# Side-chain changes in a nanobody designed against 5-carboxymethyl-2-hydroxymuconate isomerase

Target, the isomerase from Pseudomonadaceae: MPHIAIDYTANLAGDLQPLGLPRKLHEAALALGVFPLNGLRTFARAIDHYHVGADTCDEAFIQIQVRIAPGRPEELRQRIVDTLFATAEQALATLIDKRPVGLQLEITEFDRRLTRMAGSLPTA

Starting nanobody (VHH): QVQLQESGGGLVQPGGSLRLSCAASGRIFSIIFGSWFRQAPGKEREFVAVAIWSVNLTFYADSVQGRFTVSRDDAKNTVYLQMNSLKPEDTAVYYCAILVELEDGSRKDYWGQGTQVTVSS

Modelled complex:
Amino acid sequence: MPHIAIDYTANLAGDLQPLGLPRKLHEAALALGVFPLNGLRTFARAIDHYHVGADTCDEAFIQIQVRIAPGRPEELRQRIVDTLFATAEQALATLIDKRPVGLQLEITEFDRRLTRMAGSLPTA
Amino acid sequence: QVQLQESGGGLVQPGGSLRLSCAASGRIFSIIFGSWFRQAPGKEREFVAVAIWSVNLTFYADSVQGRFTVSRDDAKNTVYLQMNSLKPEDTAVYYCAILVELEDGSRKDYWGQGTQVTVSS
Repeated sequence: MPHIAIDYTANLAGDLQPLGLPRKLHEAALALGVFPLNGLRTFARAIDHYHVGADTCDEAFIQIQVRIAPGRPEELRQRIVDTLFATAEQALATLIDKRPVGLQLEITEFDRRLTRMAGSLPTA
Repeated sequence: QVQLQESGGGLVQPGGSLRLSCAASGRIFSIIFGSWFRQAPGKEREFVAVAIWSVNLTFYADSVQGRFTVSRDDAKNTVYLQMNSLKPEDTAVYYCAILVELEDGSRKDYWGQGTQVTVSS
């Protein structure tokens, strides 16, 4: 069950919300055809206590962590990372041009043996 | 209510071209993205191409970059895969997948049944 978690420094909140990053990443992930529609979760969290770089010009950071089930081949994992990062870059282009912002995206795998799921979300 | 019709496959010589179509019928408001995948005999399904119109991005597998193009015709609710300079290794069953927004605002994905493309001399 894949998760896309977006952590951003709170000094971006007003500028980031209109860019629709969670929806755009959600759609890009679905477009890859390797995640079920009802199994994908995408969410964002503002980080109130942070330091970025030298702290001299209101520096900001956006970190995106994509967690997926294990077992996918390396070529597919690279495609996931490349597609989602390009989507984030495109969605954030005007923000990155206007102010000092870092962007990082990484992909990690769940431990299937240490993961449990329940609930009433549709499964098919 | 929504149905996908895939078409455009067939037998072609190396270096030739084909255009695959994936037409959505039914009551849809828009197509959000269109993707193409392929599966050769004895192999796993692999990604070919995707267009994500909400962000105006298109991605291609390295093996098809520069030869294949994804496009759409909104009036016909159709996604296309233009395949040029075809090679024998492009031989596979091709599948389209789309995400649509329905007229009631809900979103649902649909997969085509597959279209055979055979490239041989």

The site is a mostly helical surface formed by target residues 23–33 and 75–91, where alanines and leucines lie beside polar and charged side chains. Numbering is sequential along each chain and follows no antibody scheme. All structures and effects are computed, not measured, and come from comparing predicted interfaces. Each mutant is judged against the parent, the best design up to that point.

## 1. p.Ile32Leu

Ile32, in the nanobody's CDR1, rests against target Glu27. Changing it to leucine is predicted to diminish binding, and the mutant has no reliable pose. The two residues are isomers, so the loss may reflect a difference in branching, though the contacts do not establish this.

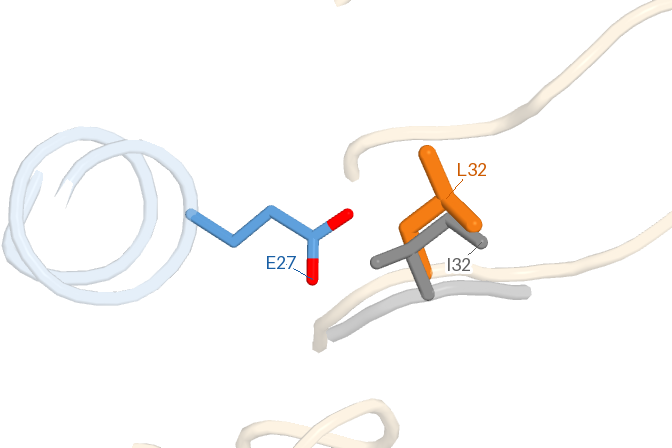
Close-up of p.Ile32Leu near target Glu27, with the old side chain gray, the new one orange and target residues blue. Each close-up shows one of several predicted models, with close polar atoms joined by dashes; the description keeps to bonds found in a majority of the models.

## 2. p.Leu57Ser

In CDR2, Leu57 lies across target Ala86, Thr87 and Gln90. With serine here, the modelled interaction gets weaker and the nanobody cannot be placed with confidence. A small polar side chain probably leaves this stretch of helix uncovered.

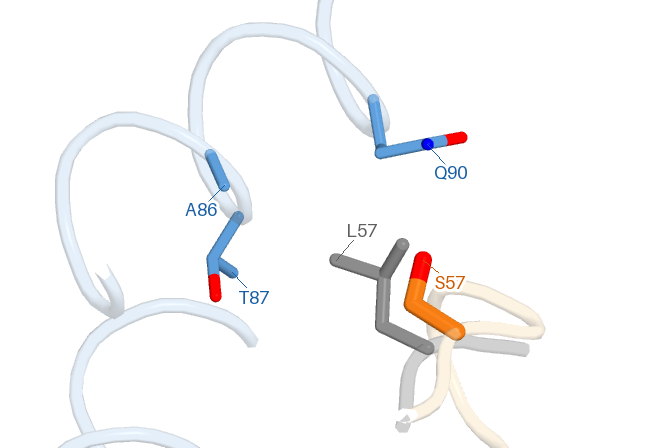
The p.Leu57Ser mutation beside target Ala86, Thr87 and Gln90.

## 3. p.Leu99Lys

Leu99 of CDR3 only grazes target Leu30. The lysine mutant is predicted to bind more weakly, and its position is uncertain. Bringing a charge near a hydrophobic surface may be costly even where direct contact is slight.

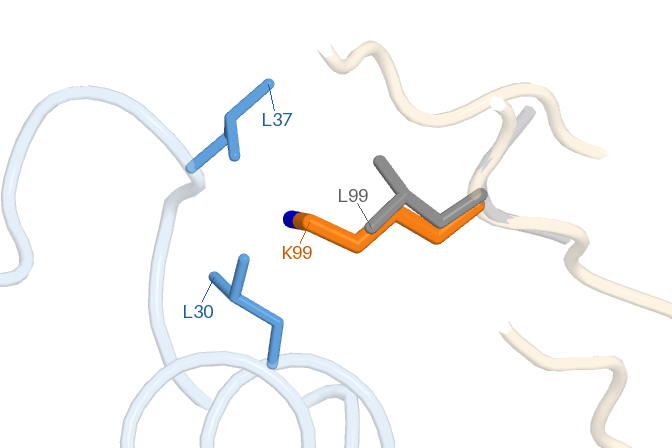
The p.Leu99Lys mutant, overlaid on the parent's pose, with target Leu30 and Leu37.

## 4. p.Ile52Leu

Ile52 in CDR2 contacts target Ala28 and Ala31. Leucine is predicted to boost binding, and this mutant becomes the parent. Leu52 sits against Ala28 but no longer Ala31, so the gain presumably comes from a better fit to the helix and not from wider contact.

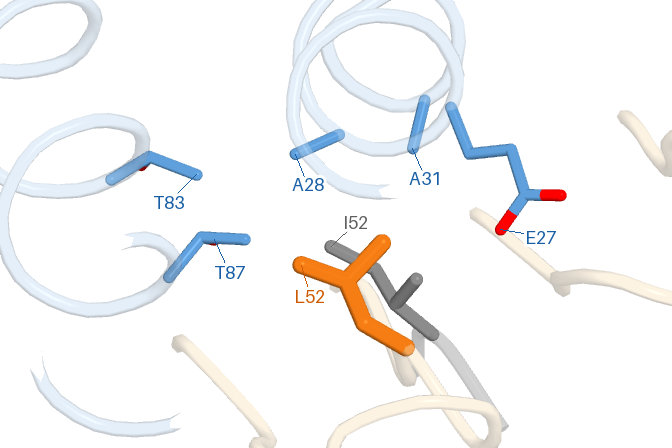
The p.Ile52Leu mutation among target Glu27, Ala28, Ala31, Thr83 and Thr87.

## 5. p.Leu52Tyr and p.Phe59Met

Both positions are in CDR2: Leu52 meets target Ala28, while Phe59 covers target Thr83 and Ala86. Predicted binding is much weaker for the double mutant, which has no dependable pose. Tyrosine may crowd the helix, and methionine lacks the flat face of phenylalanine, but their effects cannot be separated.

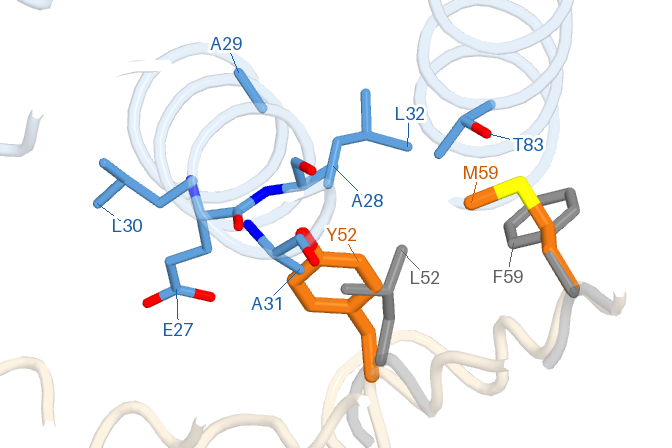
The p.Leu52Tyr and p.Phe59Met mutant, overlaid on the parent's pose, with target residues 27–32 and Thr83.

## 6. p.Leu57Ile

In the current parent, Leu57 touches target Ala86 and Gln90. Isoleucine is predicted to diminish binding sharply, leaving the docking unresolved. Hydrophobicity alone therefore seems insufficient here, and branching next to the backbone may spoil the fit.

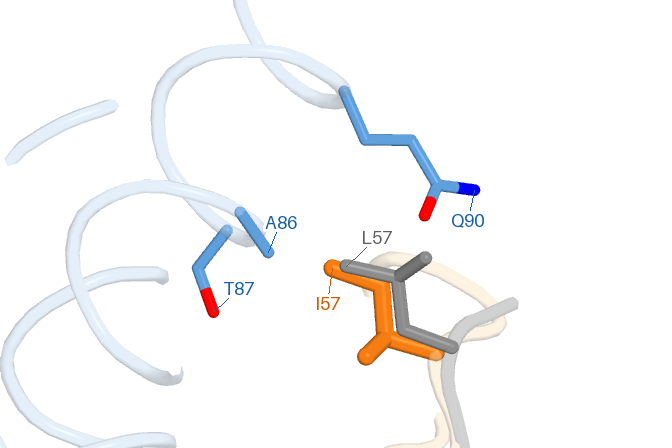
The p.Leu57Ile mutation beside target Ala86, Thr87 and Gln90.

## 7. p.Ile32Leu and p.Leu102Tyr

Ile32 still leans on target Glu27, whereas Leu102 in CDR3 has no consistent contact with the target. With both replaced, the modelled interaction gets stronger, and the pair is carried forward.

Leu32 only brushes Glu27 and Tyr102 makes no lasting contact, so the contacts do not explain the gain. Leu32 alone was unfavorable in mutant 1, but that design also had Ile52, and neither mutation can be credited individually.

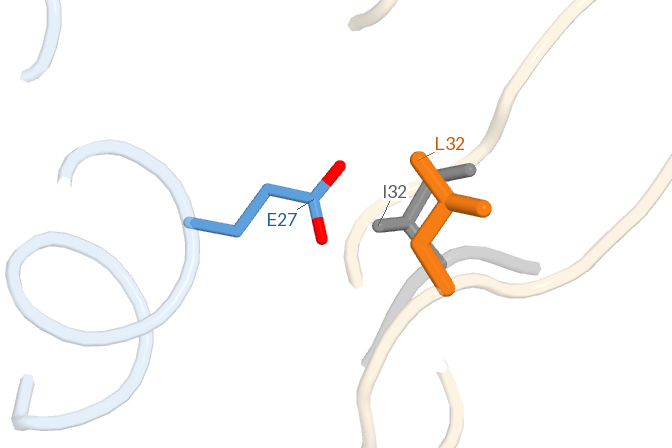
The p.Ile32Leu mutation next to target Glu27.

## 8. p.Asp109Leu

Asp109 in CDR3 makes glancing contact with target Leu30 and Leu37. Predicted binding is essentially unchanged with leucine, and the parent is retained. Although its chemistry matches these neighbors, Leu109 does not settle against them.

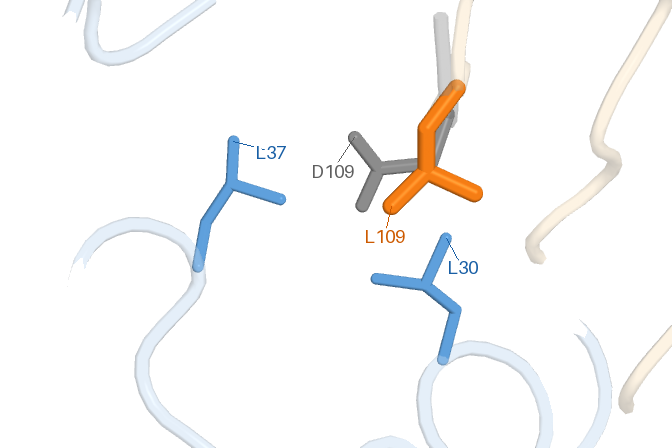
The p.Asp109Leu mutation near target Leu30 and Leu37.

## 9. p.Val50Ser and p.Lys108Tyr

Val50 of CDR2 lightly touches target Ala31, and Lys108 of CDR3 has no regular partner on the target. This mutant is predicted to bind far more weakly and yields no trustworthy pose. Serine may disturb the nonpolar surface facing Ala31, although tyrosine could equally alter the CDR3 loop.

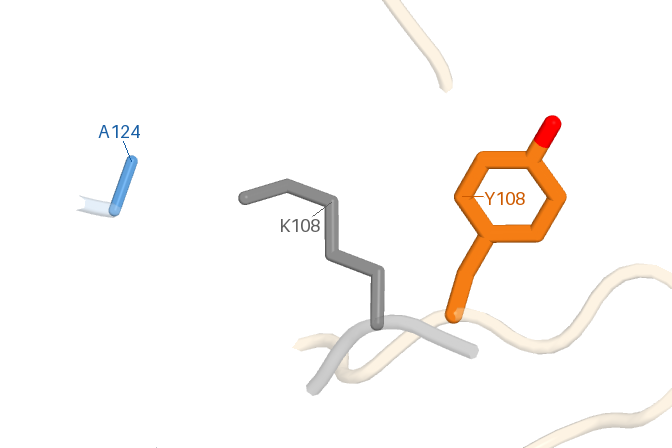
The p.Lys108Tyr mutation, overlaid on the parent's pose, with target Ala124.

## 10. p.Trp53Lys

Trp53 lies in CDR2 without any persistent target contact. Lysine is predicted to boost binding and is kept in the new parent.

Lys53 does not engage the target either, but other nanobody residues change partners. Phe47 gains contact with target Leu32, Ser54 settles against target Lys24, and Glu101 forms a salt bridge with target Arg23, while Trp111 loses target Gly33. The benefit is probably indirect, through a shift in the loops or in how the nanobody sits.

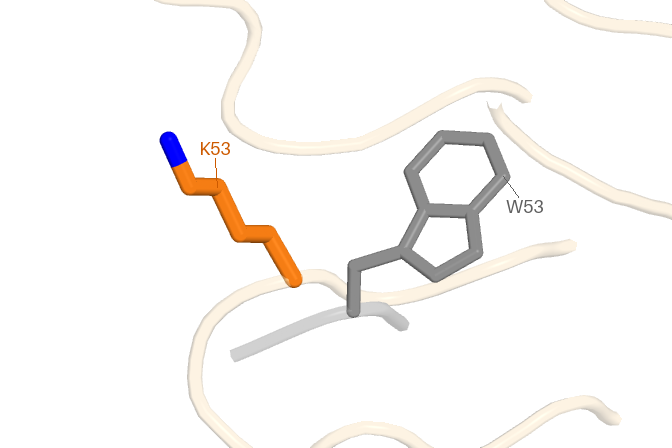
The p.Trp53Lys mutation, with no target residue close enough to be drawn.

## 11. p.Phe59Ile

The ring of Phe59 lies on target Thr83 and Ala86. Predicted binding is weaker with isoleucine. Ile59 scarcely reaches Thr83 and loses Ala86, suggesting that this patch needs the reach and breadth of the ring.

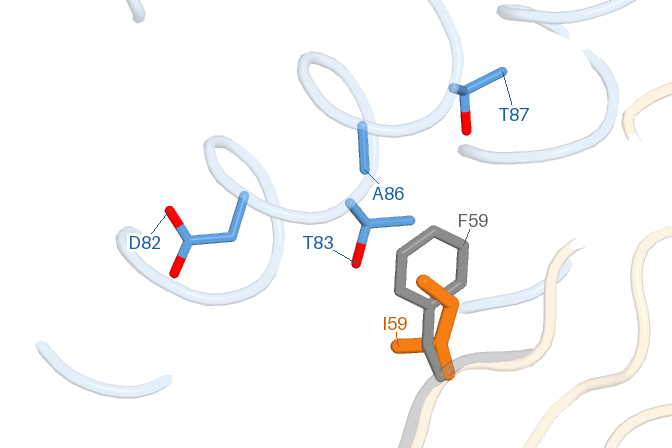
The p.Phe59Ile mutation facing target Asp82, Thr83, Ala86 and Thr87.

## 12. p.Leu57Tyr

Leu57 remains against target Ala86 and Gln90. When tyrosine takes its place, the modelled interaction gets much weaker and no convincing pose emerges. Smaller, isomeric and larger replacements have all fared worse, which points to a position tuned to the shape of leucine.

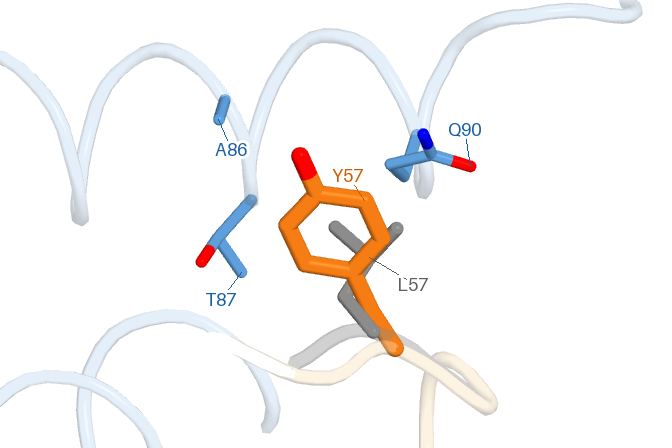
The p.Leu57Tyr mutation beside target Ala86, Thr87 and Gln90.

## 13. p.Asp109Leu

In the parent that carries Lys53, Asp109 just skims target Leu37. This time the leucine mutant is predicted to bind more tightly, and it becomes the parent.

Leu109 again has no stable target contact, and nanobody Ser54 loses its hydrogen bond to target Glu27, so the contacts do not account for the gain. Because the same mutation was neutral in mutant 8, its value appears to depend on the residue at position 53.

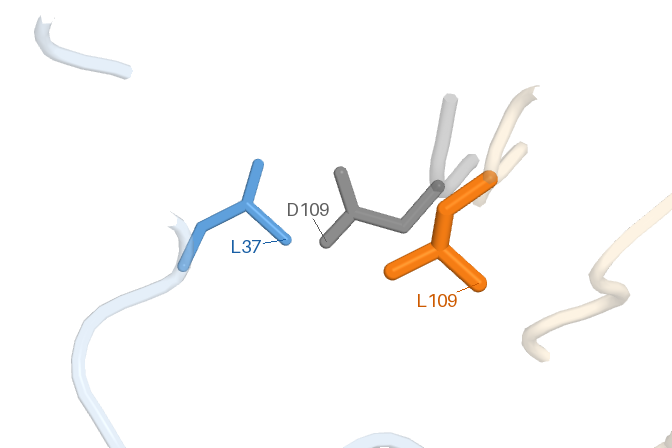
The p.Asp109Leu mutation near target Leu37.

## 14. p.Phe33Leu

Phe33 in CDR1 spans target Glu27, Leu30 and Ala31. Leucine is predicted to diminish binding greatly, and the placement becomes unreliable. The smaller side chain probably cannot bridge these neighboring helical turns as the ring does.

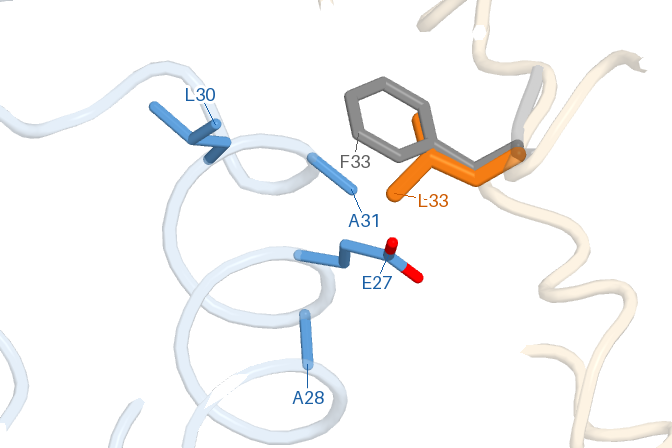
The p.Phe33Leu mutant, overlaid on the parent's pose, with target Glu27, Ala28, Leu30 and Ala31.

## 15. p.Arg107Trp

Arg107 of CDR3 forms a salt bridge with target Glu27 and lies against the similarly charged target Arg23. Tryptophan leaves the modelled interaction about the same, so the parent stands.

Trp107 contacts target Arg23, His26, Glu27 and Leu30, and nanobody Ser54 regains its hydrogen bond to Glu27. Broader packing and relief of charge repulsion may offset the lost salt bridge.

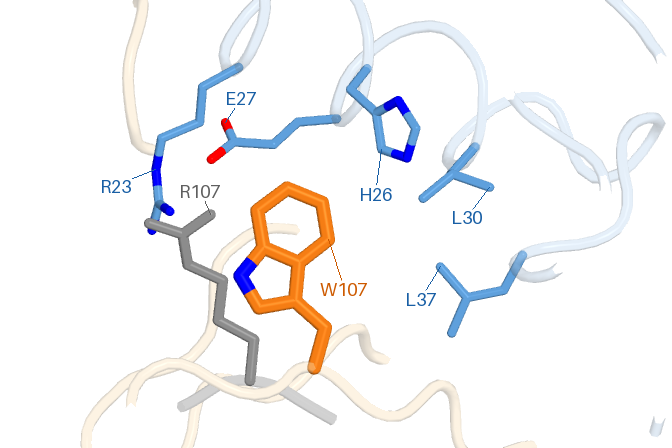
The p.Arg107Trp mutation with target Arg23, His26, Glu27, Leu30 and Leu37.

## The final design and what the target favors

Mutant 13 is the best design overall: QVQLQESGGGLVQPGGSLRLSCAASGRIFSILFGSWFRQAPGKEREFVAVALKSVNLTFYADSVQGRFTVSRDDAKNTVYLQMNSLKPEDTAVYYCAILVEYEDGSRKLYWGQGTQVTVSS

It carries p.Ile32Leu, p.Ile52Leu, p.Trp53Lys, p.Leu102Tyr and p.Asp109Leu. Its interface is modelled with confidence, and predicted binding is far stronger than for the starting nanobody.

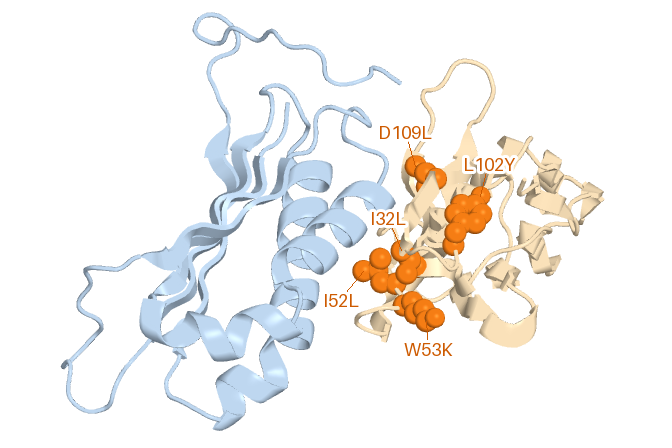
The final complex, with the target pale blue, the nanobody pale orange and side chains that differ from the start as orange spheres.

The predictions favor closely fitted hydrophobic side chains on both helices. On the first, nanobody Phe33 covers target Glu27, Leu30 and Ala31, Leu52 meets Ala28, and Val50 meets Ala31. On the second, nanobody Leu57 fits Ala86 and Gln90, and Phe59 covers Thr83 and Ala86.

Several untested nanobody residues also contribute contacts. Val55 bridges the helices, Phe37 and Phe47 rest on target Leu32, and Ser35 and Arg45 hydrogen-bond to the backbone of target Ala31 and Gly33, respectively.

The models prefer aromatic rings at nanobody positions 33 and 59 and leucine at 52 and 57, while position 107 accepts arginine or tryptophan. Lys53, Leu109 and the Leu32–Tyr102 pair are favored in the backgrounds where they were kept, apparently indirectly. The changes to avoid are smaller aliphatic residues in place of the two rings, a different size or branching at position 57, and lysine at position 99.